Student: The target is a thioesterase domain-containing protein from Burkholderiaceae: MLINHTPWFVLHRPRPRATHRLFCFPYAGGGSLLYRSWAFDLPDWLEVVAIEPPGRQTRFAEAALTSLDTMCTALATAAAGLLDKPFGTFGYSLGSVVSIEWTRELARRGLPPPSHAFSAAHRAPHVAPSGPPAHRLSDPELIEWLKAMGGTPAALLSEPEWLGHFLTSLRADLALADGYRVDTPFVLPCGLTVFGGLRDPHVASDALAEWARYSGGPFALHRFDGGHFFLQVWEQEIRNRVVAALTDPT

The starting nanobody is: QWQLVESGGGLVQAGGSLRLSCTASGFTGGIKYSGWYRQTAGNEREWVAFIFSDGRTDYADSVKGRFTISRDNAKNTVYLQMNSLKPEDTAVYYCATLVTSRGPLITDYLYWGQGTPVTVSS

Computed backbone of the complex, before any changes:
């Protein structure tokens, strides 16, 4: 449901009496549906605001964005009226890049900062990316990359219309972070909680610990037994830590 | 009971030097790295210098060449030597230490000292 009459933010469950919001940013190729269960399973005081990037779902007819600056600018503009309460940000994989850079855009505009940031399954911004840029893979290679990531049903990977559109959106999203690396760590205006998988082949344990340099307040890094998609396995434990950090960050 | 005890702050004339100390005790986990942040009234904290468990160091651009971070493992103490101090270096300086704990999950927490004020007069 689109409460603010903007396509950027989806409230699967509006909570008018919530004291806090959580802005949730999807991985590449994903959208607001990734966070639907969070909107229902998180406590009543926490209203989930899921990001819907262009080129999918309700925004199917829009061209996907390939510029991180353009996306963060659009998100900051669309957030008008949604920053009236304390809020956190949760970014998963590529969503971590978008959410952290959105936080910096809010600061450049003099808008309210988040009270706490959450990053899952992504290296700290100053750590060099590992491996070749996925958006440059051939369609067969990208399909194999998707299979290795998991989370996409095999039947959908065989559907030609869905797959063609999905790969277009996926490449655009992956291009957002192409070459993304900061030279010098910066400090967020808030505390930071980071989640990682112990067996994630894409994110080294030391690359996660480097996130501590970005915290402007309390910091925690929680490591789970799992790969890149540890979130689907450990979802309740991760939600518990999100709740704890937003109520008692110390 | 863990502690981070900072010392060495105070009032100094521009161009002068101070040495900050941060002594860690009571941590049951492994220290990944330690460092210093600083904060002025009405502003966000900024990082200043870090020293990693393997001995690597890193510095904010604003302090490179003037500040040196070091560690004395025997005393479990991290030092920040601040030379050629400027009025812009006036802040509360915080020691921070990243420690890995092994409970039901492997968790790293960043622990903060109480802060030690530094004033650099012109």
């Amino acid at each position: 449901m689109l409460i603010n009459h903007t396509p950027w933010f989806v409230l699967h469950r509006p909570r008018p009496r919530a004291t806090h919001r959580l802005f949730c940013f999807p991985y590449a190729g994903g959208g607001s549906l990734l966070y639907r269960s969070w909107a229902f399973d998180l406590p009543d005081w926490l209203e989930v605001v899921a990001i819907e990037p262009p080129g999918r779902q309700t925004r199917f007819a829009e061209a996907a964005l390939t510029s991180l600056d353009t996306m963060c600018t659009a998100l900051a503009t669309a957030a008008a009226g949604l920053l009236d309460k304390p809020f956190g940000t949760f970014g998963y994989s590529l969503g971590s890049v978008v959410s952290i850079e959105w936080t910096r855009e809010l600061a450049r505009r003099g808008l309210p900062p988040p009270s706490h940031a959450f990053s899952a399954a992504h290296r700290a911004p100053h750590v060099a990316p590992s491996g070749p840029p996925a958006h440059r893979l051939s369609d067969p290679e990208l399909i194999e990359w998707l299979k290795a990531m998991g989370g996409t049903p095999a039947a959908l990977l065989s559907e030609p219309e869905w797959l063609g559109h999905f790969l277009t959106s996926l490449r655009a999203d992956l291009a957002l972070a192409d070459g993304y690396r900061v030279d010098t760590p910066f400090v967020l205006p808030c505390g930071l909680t980071v989640f990682g998988g112990l067996r994630d082949p894409h994110v080294a344990s030391d690359a996660l610990a480097e996130w501590a340099r970005y915290s402007g307040g309390p910091f925690a890094l929680h490591r789970f037994d799992g790969g890149h998609f540890f979130l689907q396995v450990w979802e309740q434990e991760i939600r518990n830590r999100v709740v704890a950090a937003l109520t008692d960050p110390t | 009971q863990w502690q981070l005890v900072e010392s060495g702050g105070g009032l100094v004339q521009a161009g002068g030097s101070l040495r900050l100390s941060c002594t860690a005790s009571g941590f049951t986990g492994g220290i990944k790295y330690s460092g210093w942040y600083r904060q002025t009234a009405g502003n966000e904290r900024e990082w200043v210098a870090f020293i990693f468990s393997d001995g690597r160091t890193d510095y904010a651009d604003s302090v490179k060449g003037r500040f040196t971070i070091s560690r004395d493992n025997a005393k479990n103490t991290v030092y920040l030597q601040m030379n050629s101090l400027k009025p812009e270096d006036t802040a509360v300086y915080y020691c921070a230490t990243l420690v890995t704990s092994r409970g039901p999950l492997i968790t790293d927490y960043l622990y903060w000292g109480q802060g030690t004020p530094v004033t650099v007069s012109s």

How does it sit?

Tutor: The structures are computed, and each mutation's effect is inferred from how a model rates the interface, so nothing here is measured. Numbering is sequential along each chain, and every residue we discuss above 122 is the target's.

The binder's CDR3 runs along a target strand, with I106, D108 and L110 making backbone hydrogen bonds to R223, L221 and F219. Binder Y33 in CDR1 and F50, F52 and D58 in CDR2 gather around the target's R213, on a helix.

Student: The first candidate has I106V and D108Y. Binder I106 rests against target R223, while D108 touches L221 and forms a salt bridge with R223. What happens?

Tutor: It ranks far lower than the start, with no reliable pose. Tyrosine cannot replace the charge pairing and valine offers less surface, so either could contribute.

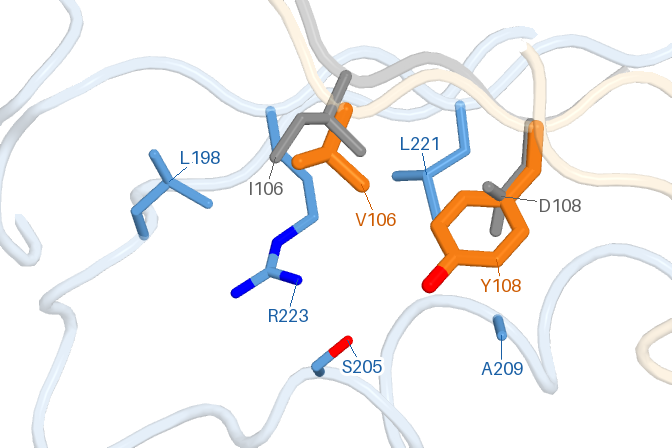
I106V and D108Y near target L198, L221 and R223, with old side chains gray, new ones orange and target residues blue. Here and below, any dashes link polar atoms that lie close in one sampled model; only those that persist from model to model count as bonds in the text.

Student: What about F50Y and L110I? F50 lies against target R213, and L110 against F219.

Tutor: The predicted effect is negative, and the placement is uncertain. The added hydroxyl or isoleucine's branch near the backbone may fit poorly.

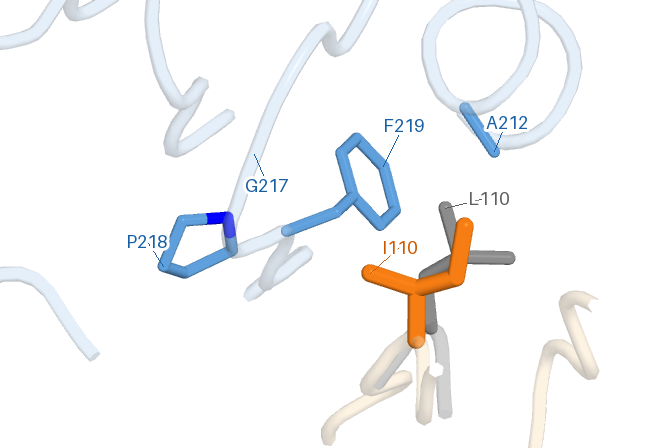
L110I beside target A212, P218 and F219.

Student: And Y33D with D58Y? Y33 touches target A212 and hydrogen-bonds to R213's backbone, while D58 pairs with R213's charge.

Tutor: They are predicted to weaken binding greatly. No dependable pose emerges, though tyrosine at 58 cannot keep the salt bridge, a plausible cost.

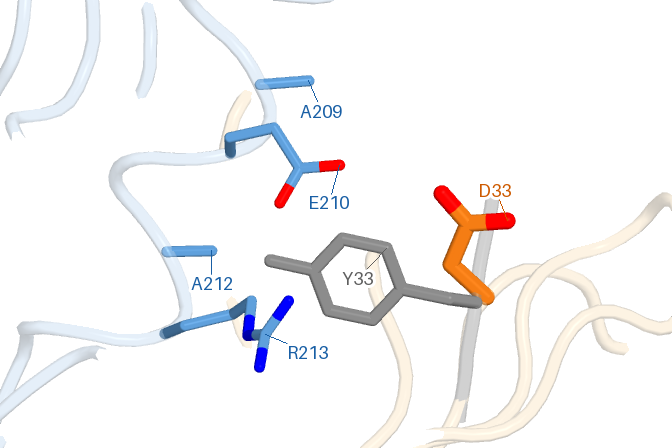
Y33D laid onto the earlier pose, near target A209, A212 and R213.

Student: In CDR3, L98 nestles against target A212 and F219, and T107 hydrogen-bonds to H222. How do L98F and T107L fare?

Tutor: That candidate is far inferior by the score, its contacts unresolved. Phenylalanine may crowd its site, and leucine's side chain cannot hydrogen-bond.

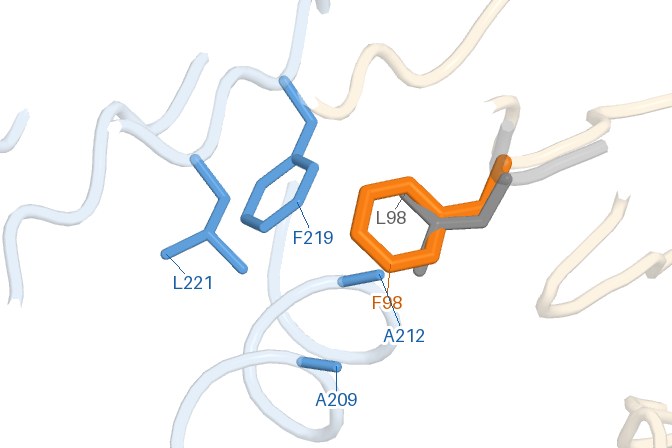
L98F among target A209, A212, F219 and L221.

Student: Suppose D108A accompanies L110I, where the binder meets target R223, L221 and F219.

Tutor: The predicted effect is strongly negative. The pose is doubtful, but losing the acid while reshaping a nearby side chain could loosen the strand pairing.

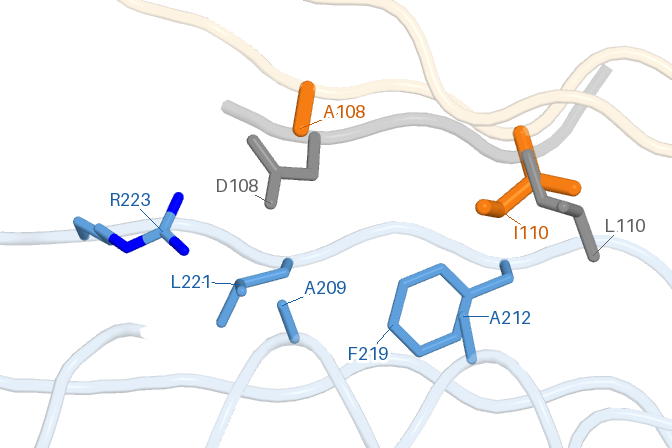
D108A and L110I laid onto the earlier pose, by target F219, L221 and R223.

Student: D58Y and D108E change the acids paired with target R213 and R223. What follows?

Tutor: The candidate ranks much lower and has no settled pose. Glutamate keeps its charge, so suspicion falls more on D58Y.

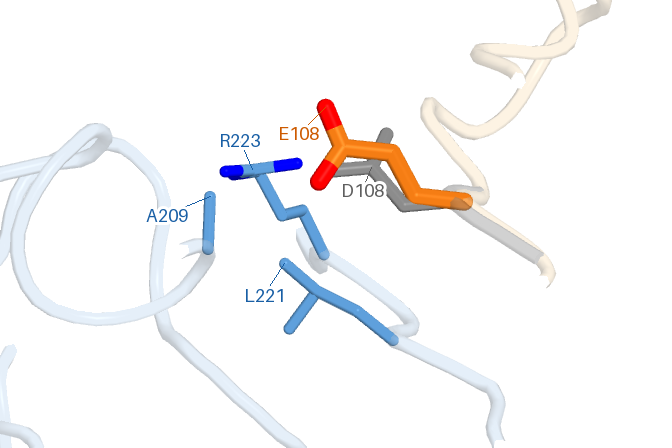
D108E near target A209, L221 and R223.

Student: What if Y33D and D58Y, at target A212 and R213, come with S101H? S101, in CDR3, has no consistent contact.

Tutor: Together they are predicted to diminish binding sharply. Placement is again unreliable, and the histidine shows no sign of compensating for the other pair.

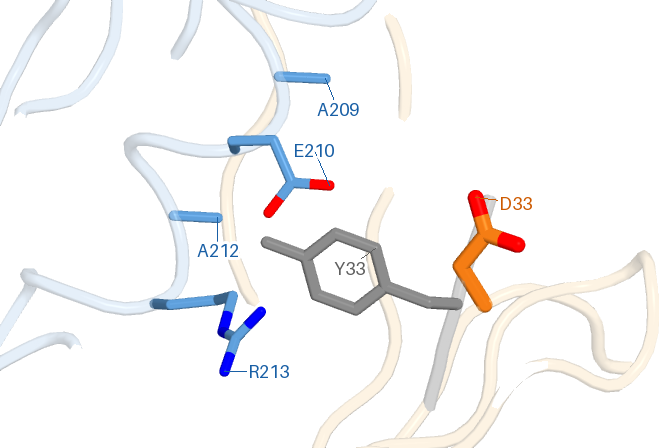
Y33D superimposed on the earlier pose, beside target E210, A212 and R213.

Student: How about D58F and T107H, replacing the partners of target R213 and H222?

Tutor: By the score, this is far inferior. With no trustworthy pose, I can only suggest the missing negative charge or the bulk of the new rings.

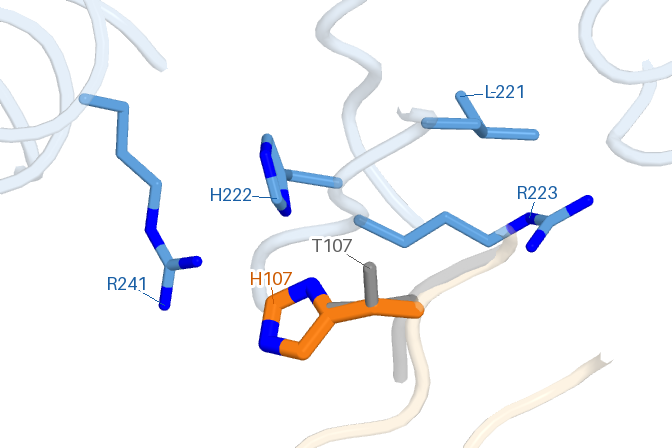
T107H near target H222, R223 and R241.

Student: R56 in CDR2 just grazes target E210, and I106 leans on R223. What do R56L and I106V do?

Tutor: Their predicted effect is large and negative, leaving the pose undetermined. Attraction to E210 or packing along the strand may suffer, but the old contacts hardly explain such a drop.

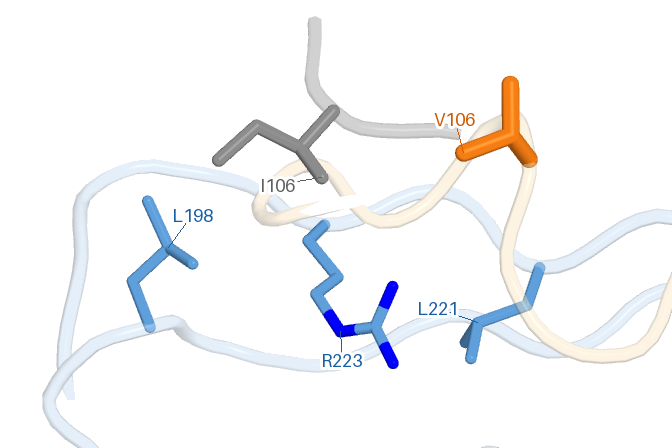
I106V laid onto the earlier pose, near target L198, L221 and R223.

Student: Take F52Y, I106D and D108I. F52 touches target E210 and R213, and the other two meet R223.

Tutor: The candidate ranks lower, without a clear pose. Swapping the hydrophobic and acidic positions probably mismatches the surface around R223.

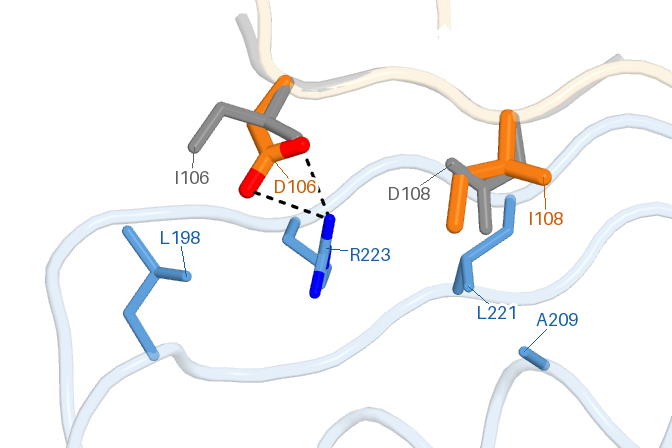
I106D and D108I by target L198, L221 and R223.

Student: And R56H with L98V, changing the faint touch on target E210 and the packing against A212 and F219?

Tutor: They are predicted to weaken binding. The new contacts are uncertain, though valine may fall short of F219 and histidine is mostly uncharged.

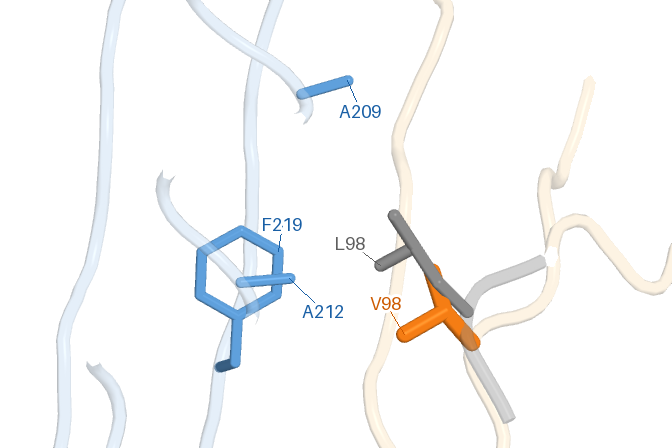
L98V near target A209, A212 and F219.

Student: What of F52H with D108E? F52 sits against target E210 and R213, and D108 pairs with R223.

Tutor: The ranking is essentially unchanged, so the start remains the current lead. H52 hydrogen-bonds to E210, while E108 keeps the backbone bond to L221 and the salt bridge. Either acid seems workable at 108.

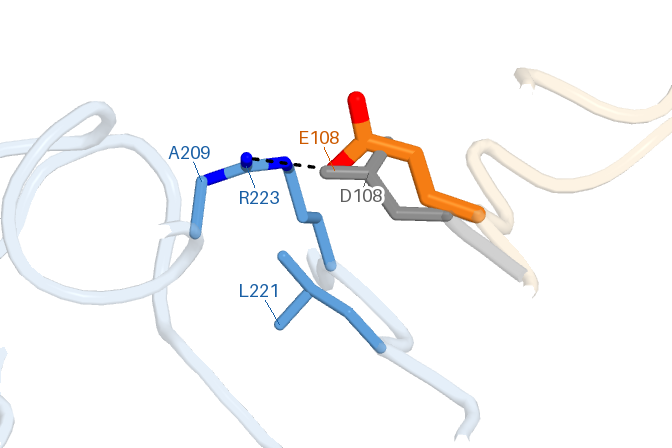
D108E alongside target A209, L221 and R223.

Student: Consider R56K and L105H. R56 brushes target E210, and L105 in CDR3 rests on F224.

Tutor: This candidate is superior by the score and becomes the current lead. K56 has no stable contact, whereas H105 touches both F224 and W234. Its ring may suit that aromatic patch, although neither mutation appears alone.

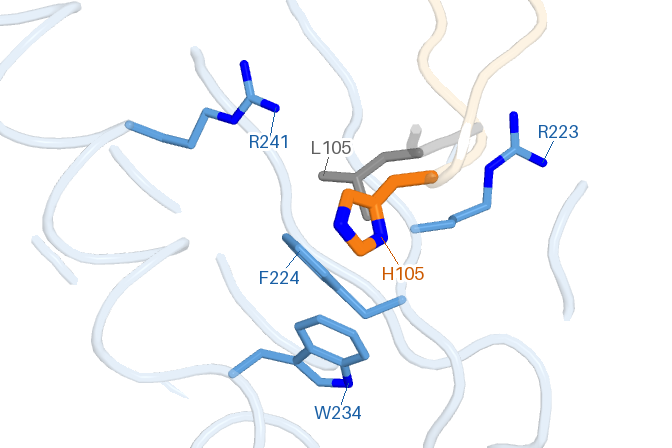
L105H near target F224, W234 and R241.

Student: In this lead, F52 touches target E210 and D58 pairs with R213. What about F52E and D58W?

Tutor: They are predicted to diminish binding greatly. E52 puts a negative charge beside E210, and W58 lies against R213 without a salt bridge, so both probably spoil the charge match. H105 also trades W234 for H222.

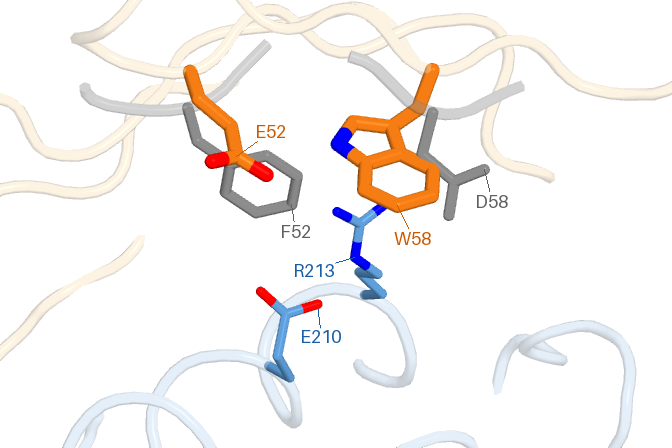
F52E and D58W facing target E210 and R213.

Student: How do P104K and T107D fare? P104 in CDR3 has no regular partner, and T107 hydrogen-bonds to target H222.

Tutor: The predicted effect is positive, and both join the current lead. K104 forms a salt bridge with target E237, while D107 keeps the hydrogen bond and presses against H222. Better polar matching is a likely reason.

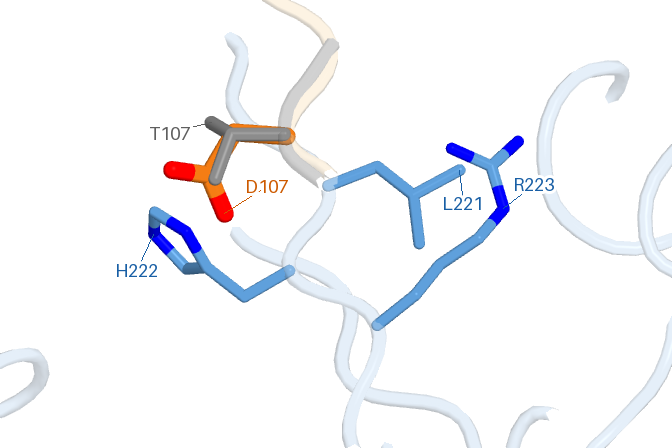
T107D beside target L221, H222 and R223.

Student: What about Y33D, F52Y and Y109K? Y33 contacts target A212 and R213's backbone, F52 touches E210, and Y109 in CDR3 covers A220 and H222.

Tutor: They are predicted to boost binding greatly, and all three enter the current lead. The pose shifts: D33 touches A209, Y52 spans A209 and E210, and K109 hydrogen-bonds to T250's backbone. Binder K56 gains a salt bridge with E210, W47 meets R213 and K104 meets W234, while Y37 loses contacts. The gain may come from this overall reseating. Y33D also appears in two much poorer candidates, but both carry D58Y.

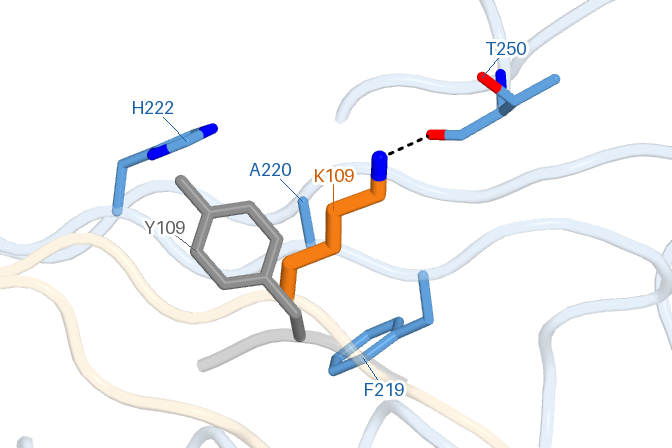
Y109K near target A220, H222 and T250.

Student: And K56R with Y59A? K56 now lies against target E210 and pairs with its charge, while Y59 in CDR2 skims R213.

Tutor: The candidate ranks lower than the current lead. R56 keeps the salt bridge but loses the packing, and A59 makes no lasting contact. Either loss could matter.

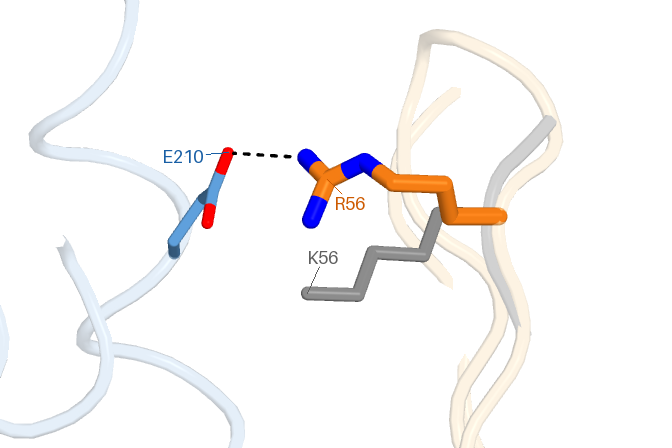
K56R beside target E210, with the old binder laid onto the new pose.

Student: Which design comes out best?

Tutor: The one with Y33D, F52Y, R56K, P104K, L105H, T107D and Y109K. It ranks far higher than the start and has a confidently predicted interface: QWQLVESGGGLVQAGGSLRLSCTASGFTGGIKDSGWYRQTAGNEREWVAFIYSDGKTDYADSVKGRFTISRDNAKNTVYLQMNSLKPEDTAVYYCATLVTSRGKHIDDKLYWGQGTPVTVSS

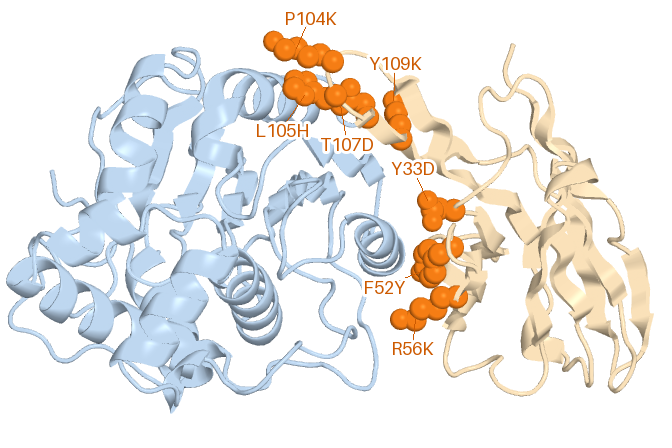
The whole final complex, with the target pale blue, the binder pale orange and side chains differing from the start as orange spheres.

Student: So what does this target want from a binder?

Tutor: The predictions favor a CDR3 paired with the target strand from F219 to R223, with hydrophobic I106 and L110, and leucine at 98 against F219. They favor acids at binder 107 and 108, which end up paired with R241 and R223, lysine at 104 for E237, histidine at 105 against F224 and W234, and lysine at 109 reaching T250.

At the helix, they favor binder D58 for R213, K56 for E210, and Y52 and D33 against A209. Since the mutations come in groups, individual preferences remain inferences. The predictions argue against aromatic residues at 58, removing the acid at 108, placing an acid at 52 beside E210, and reshaping the hydrophobic side chains at 98, 106 and 110.